Student: The target is the UPF0342 protein STH1710 from Bacillota, possibly just one domain of it: MYDHAHSLARALKESQEYKSFQAAREKIKGKPAAEQMIADFHKRQMELQAEVLQGKELTQEQKEGLERLYNVLIQDLDIRDYLMAEQRLGTLLSDVYKIIGEAVDVDLPFTK

The starting antibody Fv is: VH: QVQLQQPGTDLVKPGASVKLSCKASGYLNLMDAIHWVKQRPGQGLEWIGNIGFYLDLTNQNEKFKNKATLTVDKSSSTAYMHLSSLTSEDSAVYYCAIGPFLLKYWGQGTTLTVSS VL: DIVMTQSQKFMSTSVGDRVSVTCKASQNIRYELAWYQQKPGQSPKALIYSSETRHSGVPDRFTGSGSGTDFTLTISDVQSEDLTEYFCEQSGMNRSTFGGGTKLEIK

This is the structural model for those sequences.
Amino acid sequence: MYDHAHSLARALKESQEYKSFQAAREKIKGKPAAEQMIADFHKRQMELQAEVLQGKELTQEQKEGLERLYNVLIQDLDIRDYLMAEQRLGTLLSDVYKIIGEAVDVDLPFTK
Amino acid sequence: QVQLQQPGTDLVKPGASVKLSCKASGYLNLMDAIHWVKQRPGQGLEWIGNIGFYLDLTNQNEKFKNKATLTVDKSSSTAYMHLSSLTSEDSAVYYCAIGPFLLKYWGQGTTLTVSS
Amino acid sequence: DIVMTQSQKFMSTSVGDRVSVTCKASQNIRYELAWYQQKPGQSPKALIYSSETRHSGVPDRFTGSGSGTDFTLTISDVQSEDLTEYFCEQSGMNRSTFGGGTKLEIK
């Protein structure tokens, strides 16, 4: 069991998605304003994602507010690169997690 | 793995309207968008527009602004593209795909035929 | 809007050859360019993103290069299954634009 888990972890660390994310993260490192802007965006994104998962309908102001924040962030090219790489890595991790869940016939969190 | 399911064919008459569907399964991030792409027989790919799956906000190629309307029904996890005032120029395969920055997952496409 | 131009609609090549497909953007798009392969009757398949980064599972013979406005997809050691159509794409959250496509044919 755990030998295969370590092999998967090595494969993930060798992926282009992870390498791109790591490179983008290094460019953000030591830029407190950029780090804070990314953290604020993620906090807001998580808050709204939680409402969606509870079945709540987002208001037009919430939708447009998140989009405006995102559009401001991606004007900074280092932040843009970070968010692009982060999303691609997140998609890869989600795909792996879903494969595991389907193999063992268990509804894992975050696969819906 | 996100999967996108589209009906294989649709046949409609000129002047009518059609609503093409794209059902998504798998995890979708709050910022994910469904993109619609047109391909006429023997021709290239033409981006129609996108719609945020959860945010329900649209961006559209100006060429299609008065032709296509994009919507999402979150309860059924289905994106829709409504095409109006159909002509033979609208006969094409229509794909849906997931973004925002890389169209990694594509539906099989719906072949729309507009024929009198 | 950004216009993506693939100046050669058709290119002839042979199995084992090296071929380069070009794509030009109407304005600077940095490295925000993807390449797709489309076989007849199938949906497009992502090959390259960020100009030079191979998507997982794509063979090493596919190489992307370029930045700014001029981009190239190079296929070394062409295989018979590579004799199909290739599209470049400039994409972002708000807009996407495809090149017109380049079909590789047997010489």

Where does it sit?

Tutor: On a mostly helical surface. The heavy chain (HC) covers the area around Gln49, Leu66 and Glu67 and reaches Asp95, while the light chain (LC) meets Arg80, Asp81 and, farther along, Gln16 and Glu17. Residues without an HC or LC label are the target's, and numbering is sequential along each chain. All structures and binding effects here are computed, not measured. Each trial is compared with the reference, the best design so far.

Student: What does HC G52R do?

Tutor: It gives a predicted gain and becomes the reference. HC Gly52 has no steady contact, whereas arginine packs against Glu67 and forms a salt bridge with it. Pairing with that acidic side chain probably explains the benefit. LC Asn94 also gains a hydrogen bond to Asn71.

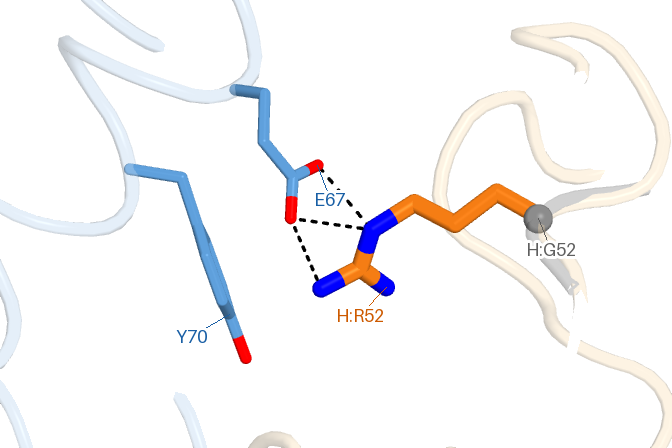
HC G52R near Glu67 and Tyr70, with the old side chain gray, the new one orange and target residues blue. Dashes in these pictures mark polar contacts in a single prediction; only those that persist from model to model count as bonds in the text.

Student: And HC L28I, L30I and F101L together?

Tutor: They outperform in silico, so all three are carried forward. HC Ile28 makes a backbone hydrogen bond to Gln49, which leucine only grazes. HC Ile30 keeps leucine's contacts with Gln45, Leu48, Gln49 and Leu66 and adds Val52, while HC Leu101 meets Met84 and Gln87 as phenylalanine does. The CDR-H1 loop may fit more snugly, but no single mutation can take the credit.

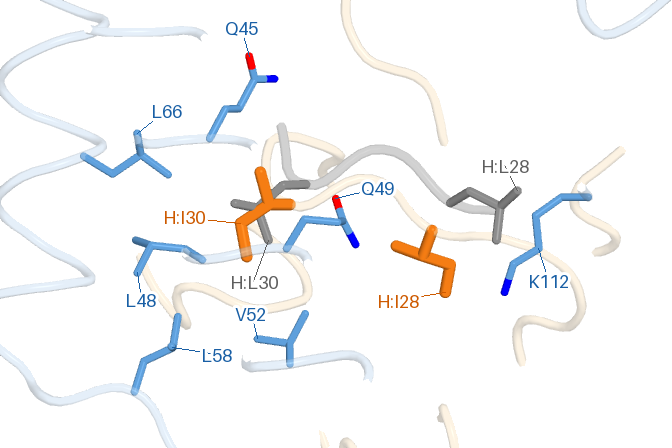
HC L30I and L28I amid Gln45, Leu48, Gln49, Val52 and Leu66.

Student: What about HC I30L with LC E32D and N94G?

Tutor: That is a predicted loss. HC Leu30 gives up Val52, and LC Gly94 cannot keep the hydrogen bond to Asn71. The shorter LC Asp32 preserves the salt bridge to Arg80 but leaves Met84. The pose also shifts, so the cause is hard to place.

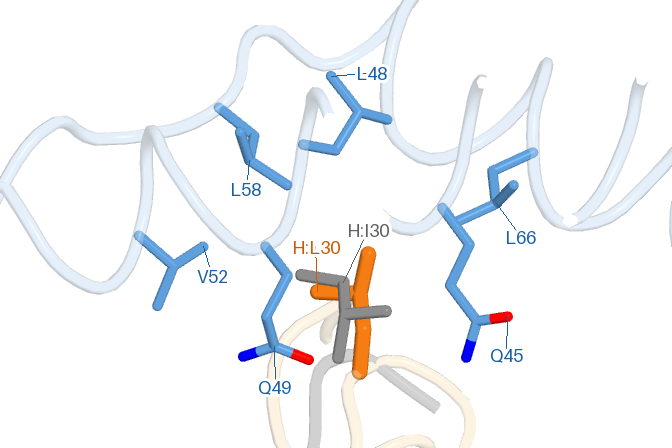
HC I30L near Leu48, Gln49, Val52 and Leu66.

Student: How does LC Y31H fare?

Tutor: It is predicted to be harmless, and the reference stays. Histidine retains tyrosine's hydrogen bond to Asp81 but drops its packing on Asp81 and Met84, suggesting that the larger ring adds little.

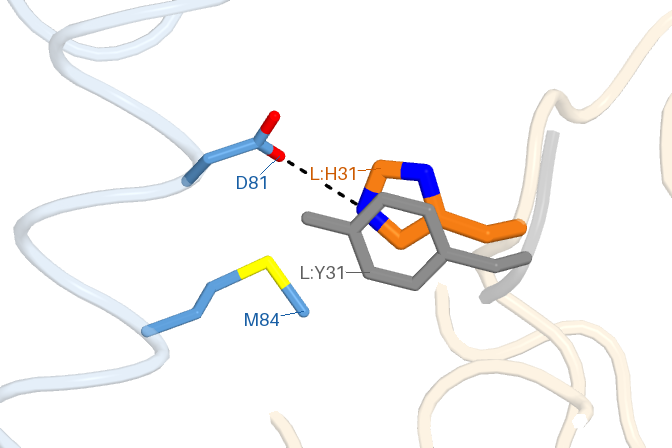
LC Y31H beside Asp81 and Met84.

Student: And HC L57V?

Tutor: Predicted binding is about the same. This CDR-H2 leucine rests on Glu64 and Glu67, and the shorter valine reaches only Glu67. Hydrophobic contact with the charged Glu64 seems dispensable.

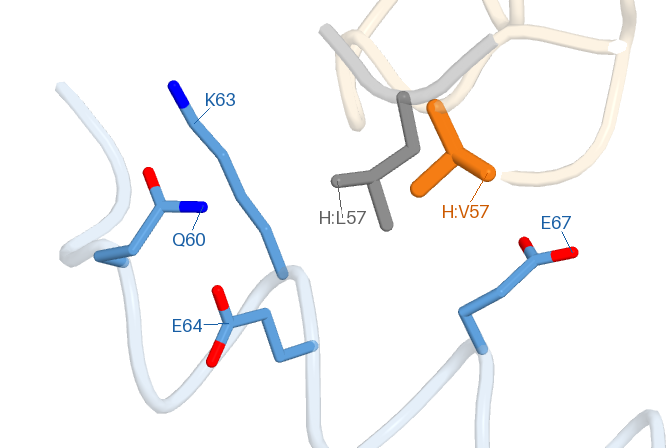
HC L57V near Glu64 and Glu67.

Student: What happens with HC Y54H plus LC R30K and S56M?

Tutor: This design is expected to be a much weaker binder. HC His54 still touches Val52, and LC Met56 adds contact with Glu17. LC Lys30, however, keeps Leu77 without arginine's salt bridge to Asp81, despite carrying the same charge. The pose shifts and HC Ile28 loses its hydrogen bond to Gln49. Either lost bond could contribute.

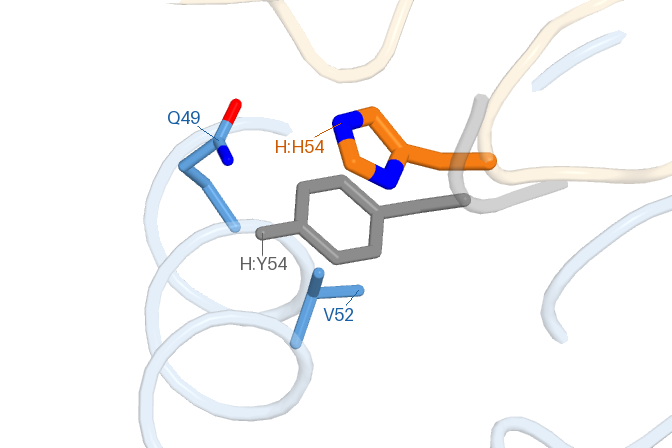
HC Y54H near Gln49 and Val52.

Student: How about HC N29S with LC R30M and G92S?

Tutor: It underperforms in silico. HC Ser29 lacks asparagine's hydrogen bond to Gln45, and LC position 92 goes from brushing Arg80 to no steady contact. LC Met30 packs on Leu77 but has no charge to offer Asp81, and LC Tyr31 loses its bond there too. Those missing polar links plausibly share the cost.

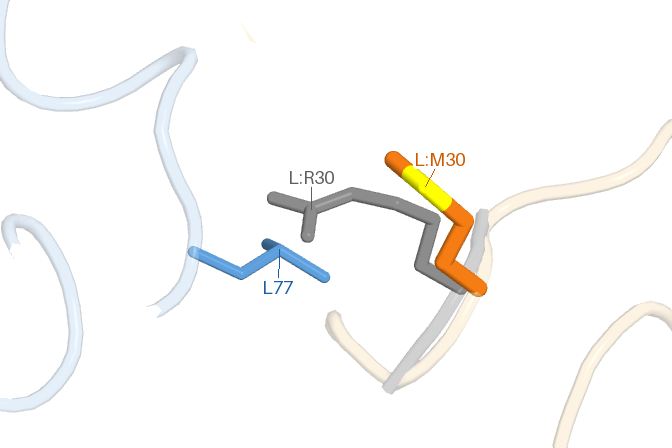
LC R30M near Leu77, with the old binder laid onto the new pose.

Student: And LC R30T alone?

Tutor: By the model, it is less likely to bind, and here the mutation is isolated. Threonine hardly reaches Leu77 and forms no salt bridge with Asp81. Farther off, HC Lys104 loses its bridge to Asp95. I infer that arginine's reach and charge outweigh any repulsion from nearby Arg80.

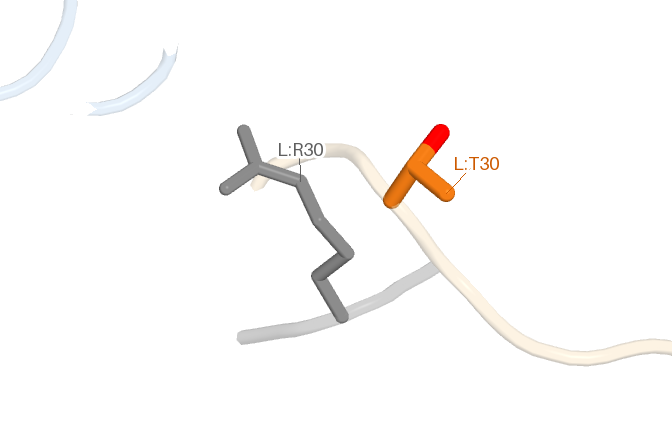
LC R30T, with the old binder laid onto the new pose and no target residue close enough to draw.

Student: What do LC Y31N, S50R and G92D do?

Tutor: Together they bring no clear predicted change. LC Asn31 abandons Asp81 and Met84, and LC Arg50 finds no steady partner where serine skims Arg88. LC Asp92 now packs against Arg80, and HC Leu101 and HC Leu103 gain contact with Arg88. These effects may cancel, or each may be minor.

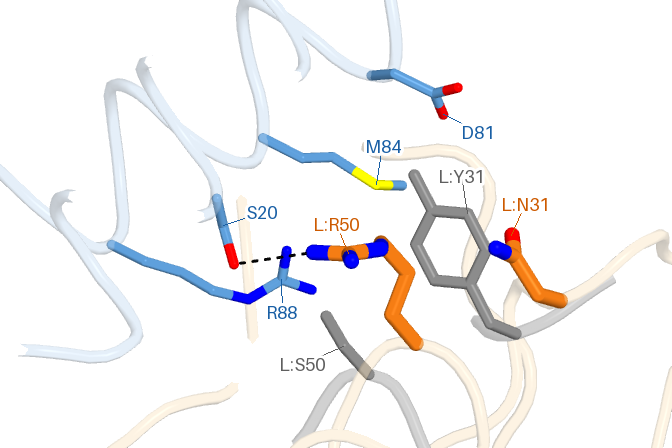
LC Y31N and S50R near Ser20, Asp81, Met84 and Arg88.

Student: And LC N94K?

Tutor: It performs about equally in silico. This CDR-L3 position trades its hydrogen bond to Asn71 for packing on Asn71 and Ile74. The bond appears replaceable, perhaps by contact from lysine's long carbon chain.

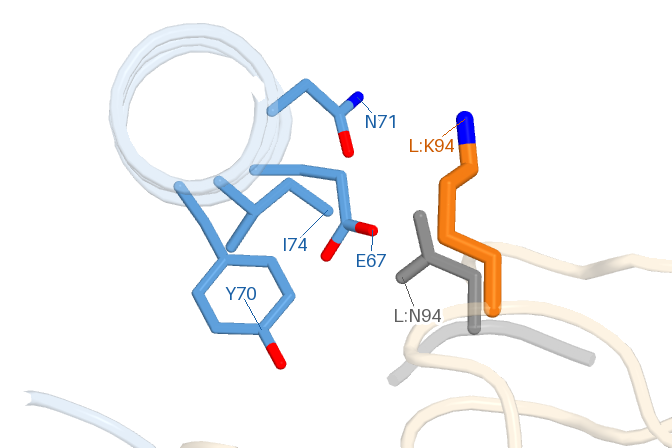
LC N94K near Asn71 and Ile74.

Student: What about HC Y27Q?

Tutor: The predicted effect is neutral. Tyrosine hydrogen-bonds to Gln49 and lies against it and Lys112, while glutamine only brushes Lys112. The contacts don't explain why this costs so little.

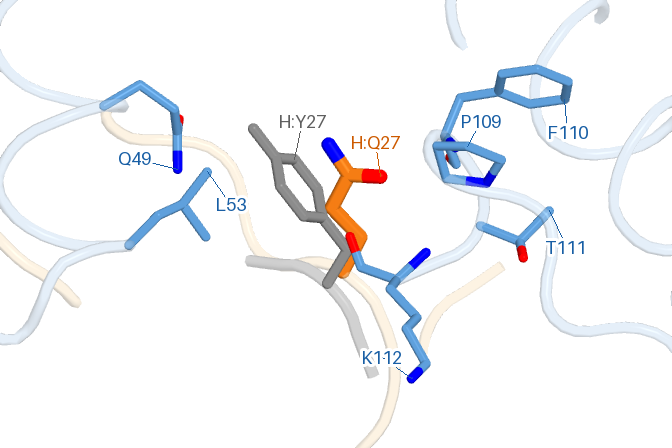
HC Y27Q near Gln49, Phe110 and Lys112.

Student: How do HC P100Q, LC Y49F and LC T53P fare?

Tutor: The set is predicted to be helpful and becomes the reference. In CDR-H3, HC Gln100 adds a hydrogen bond to Gln87, which proline's side chain cannot make. In the framework, LC Phe49 lacks the hydroxyl for bonding to Glu17, but extends its packing from Arg88 to Gln16, Glu17 and Ser20. LC Pro53 touches Gln16 as threonine does. The amide pairing and the ring's broader contact are both plausible contributors.

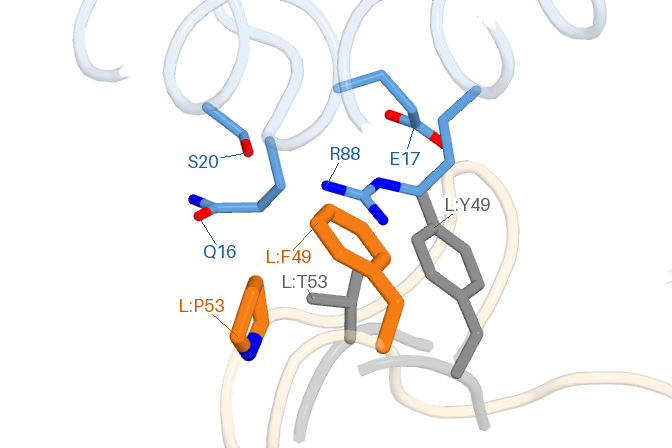
LC Y49F and T53P near Gln16, Glu17, Ser20 and Arg88.

Student: And HC R52M with LC R30A and N94W?

Tutor: That gives a large predicted loss. HC Met52 forfeits the salt bridge to Glu67 and packing on Tyr70, and LC Ala30 loses Leu77 and Asp81. LC Trp94 packs on Glu67, Tyr70 and Asn71 and hydrogen-bonds to Asn71, where asparagine in this reference only grazes Glu67. That added contact apparently cannot offset removing both arginines, though tryptophan's own effect is unknown.

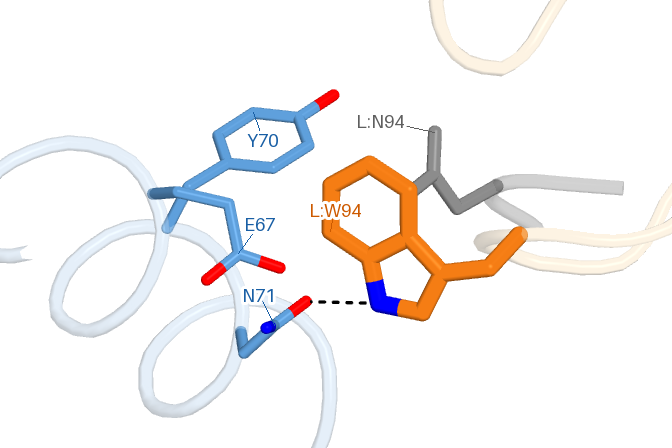
LC N94W beside Glu67, Tyr70 and Asn71.

Student: What does HC G26I do?

Tutor: It is predicted to be harmless, with no benefit either. Isoleucine packs against Lys112, which glycine scarcely meets, while HC Gln1 loses Ser94, Asp95 and Lys98. Contact with the target's possibly mobile tail may be worth little.

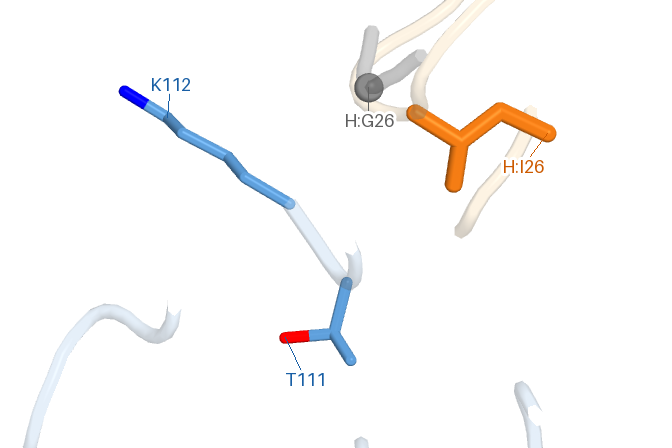
HC G26I near Thr111 and Lys112.

Student: And HC Y105R?

Tutor: By the model, it is about as likely to bind. Tyrosine packs on Thr91 and hydrogen-bonds to Asp95, and arginine exchanges both for a salt bridge to Asp95. Either polar partner seems to suit this aspartate, so a new salt bridge need not mean a gain.

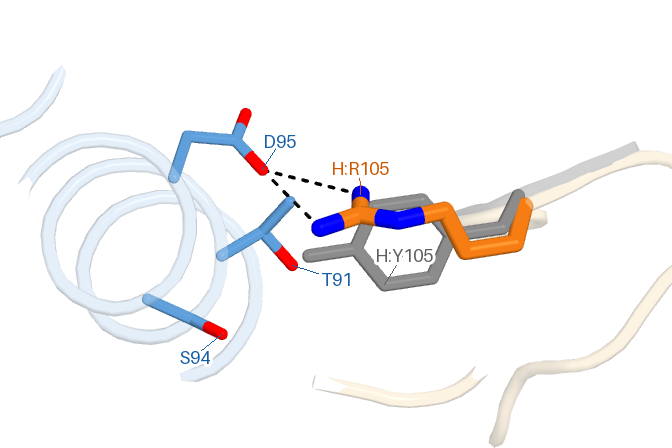
HC Y105R near Thr91, Ser94 and Asp95.

Student: What about HC R52Q with LC F49Y and R54Y?

Tutor: The combination is predicted to be harmful. HC Gln52 reduces the Glu67 salt bridge to a hydrogen bond and leaves Tyr70. LC Tyr49 touches Met84 in place of Gln16, Glu17, Ser20 and Arg88, while LC position 54 moves from grazing Gln16 to grazing Arg88. The result fits a preference for HC Arg52 and LC Phe49, without separating their effects.

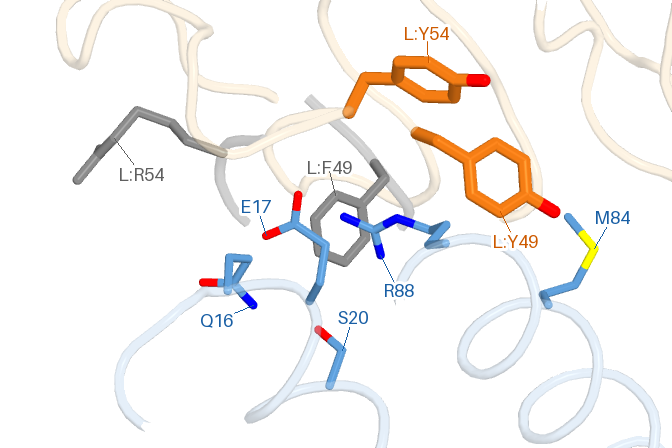
LC F49Y and R54Y near Gln16, Glu17, Ser20, Met84 and Arg88.

Student: Which design is best overall?

Tutor: The one carrying HC L28I, L30I, G52R, P100Q and F101L with LC Y49F and T53P. It is expected to be a much stronger binder than the start, and its interface is confidently predicted.

Its sequence is: VH: QVQLQQPGTDLVKPGASVKLSCKASGYINIMDAIHWVKQRPGQGLEWIGNIRFYLDLTNQNEKFKNKATLTVDKSSSTAYMHLSSLTSEDSAVYYCAIGQLLLKYWGQGTTLTVSS VL: DIVMTQSQKFMSTSVGDRVSVTCKASQNIRYELAWYQQKPGQSPKALIFSSEPRHSGVPDRFTGSGSGTDFTLTISDVQSEDLTEYFCEQSGMNRSTFGGGTKLEIK

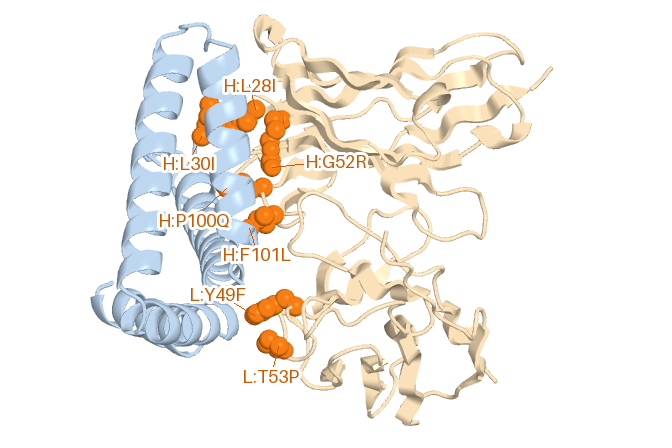
The final complex, with the target pale blue, the binder pale orange and side chains that differ from the start as orange spheres.

Student: So what does this target want from a binder?

Tutor: The predictions most clearly favor arginine at HC 52, facing Glu67, and at LC 30, reaching Leu77 and Asp81. Each is supported by a single-mutation trial, and every design replacing either arginine underperforms in silico.

With evidence only from combined mutations, they also favor isoleucine at HC 28 and HC 30 along the Gln49 helix, glutamine at HC 100 for Gln87, leucine at HC 101 against Met84, and phenylalanine at LC 49 with proline at LC 53 near Gln16. HC Met31 lies against Phe41, Leu66 and Tyr70, and LC Glu32 pairs with Arg80, though neither is tested alone.

HC 26, 27, 57 and 105 and LC 31 and 94 each tolerate a substitution without predicted gain. Avoid shortening or neutralizing the two arginines, assuming lysine can stand in at LC 30, or trading those salt bridges for bulk elsewhere.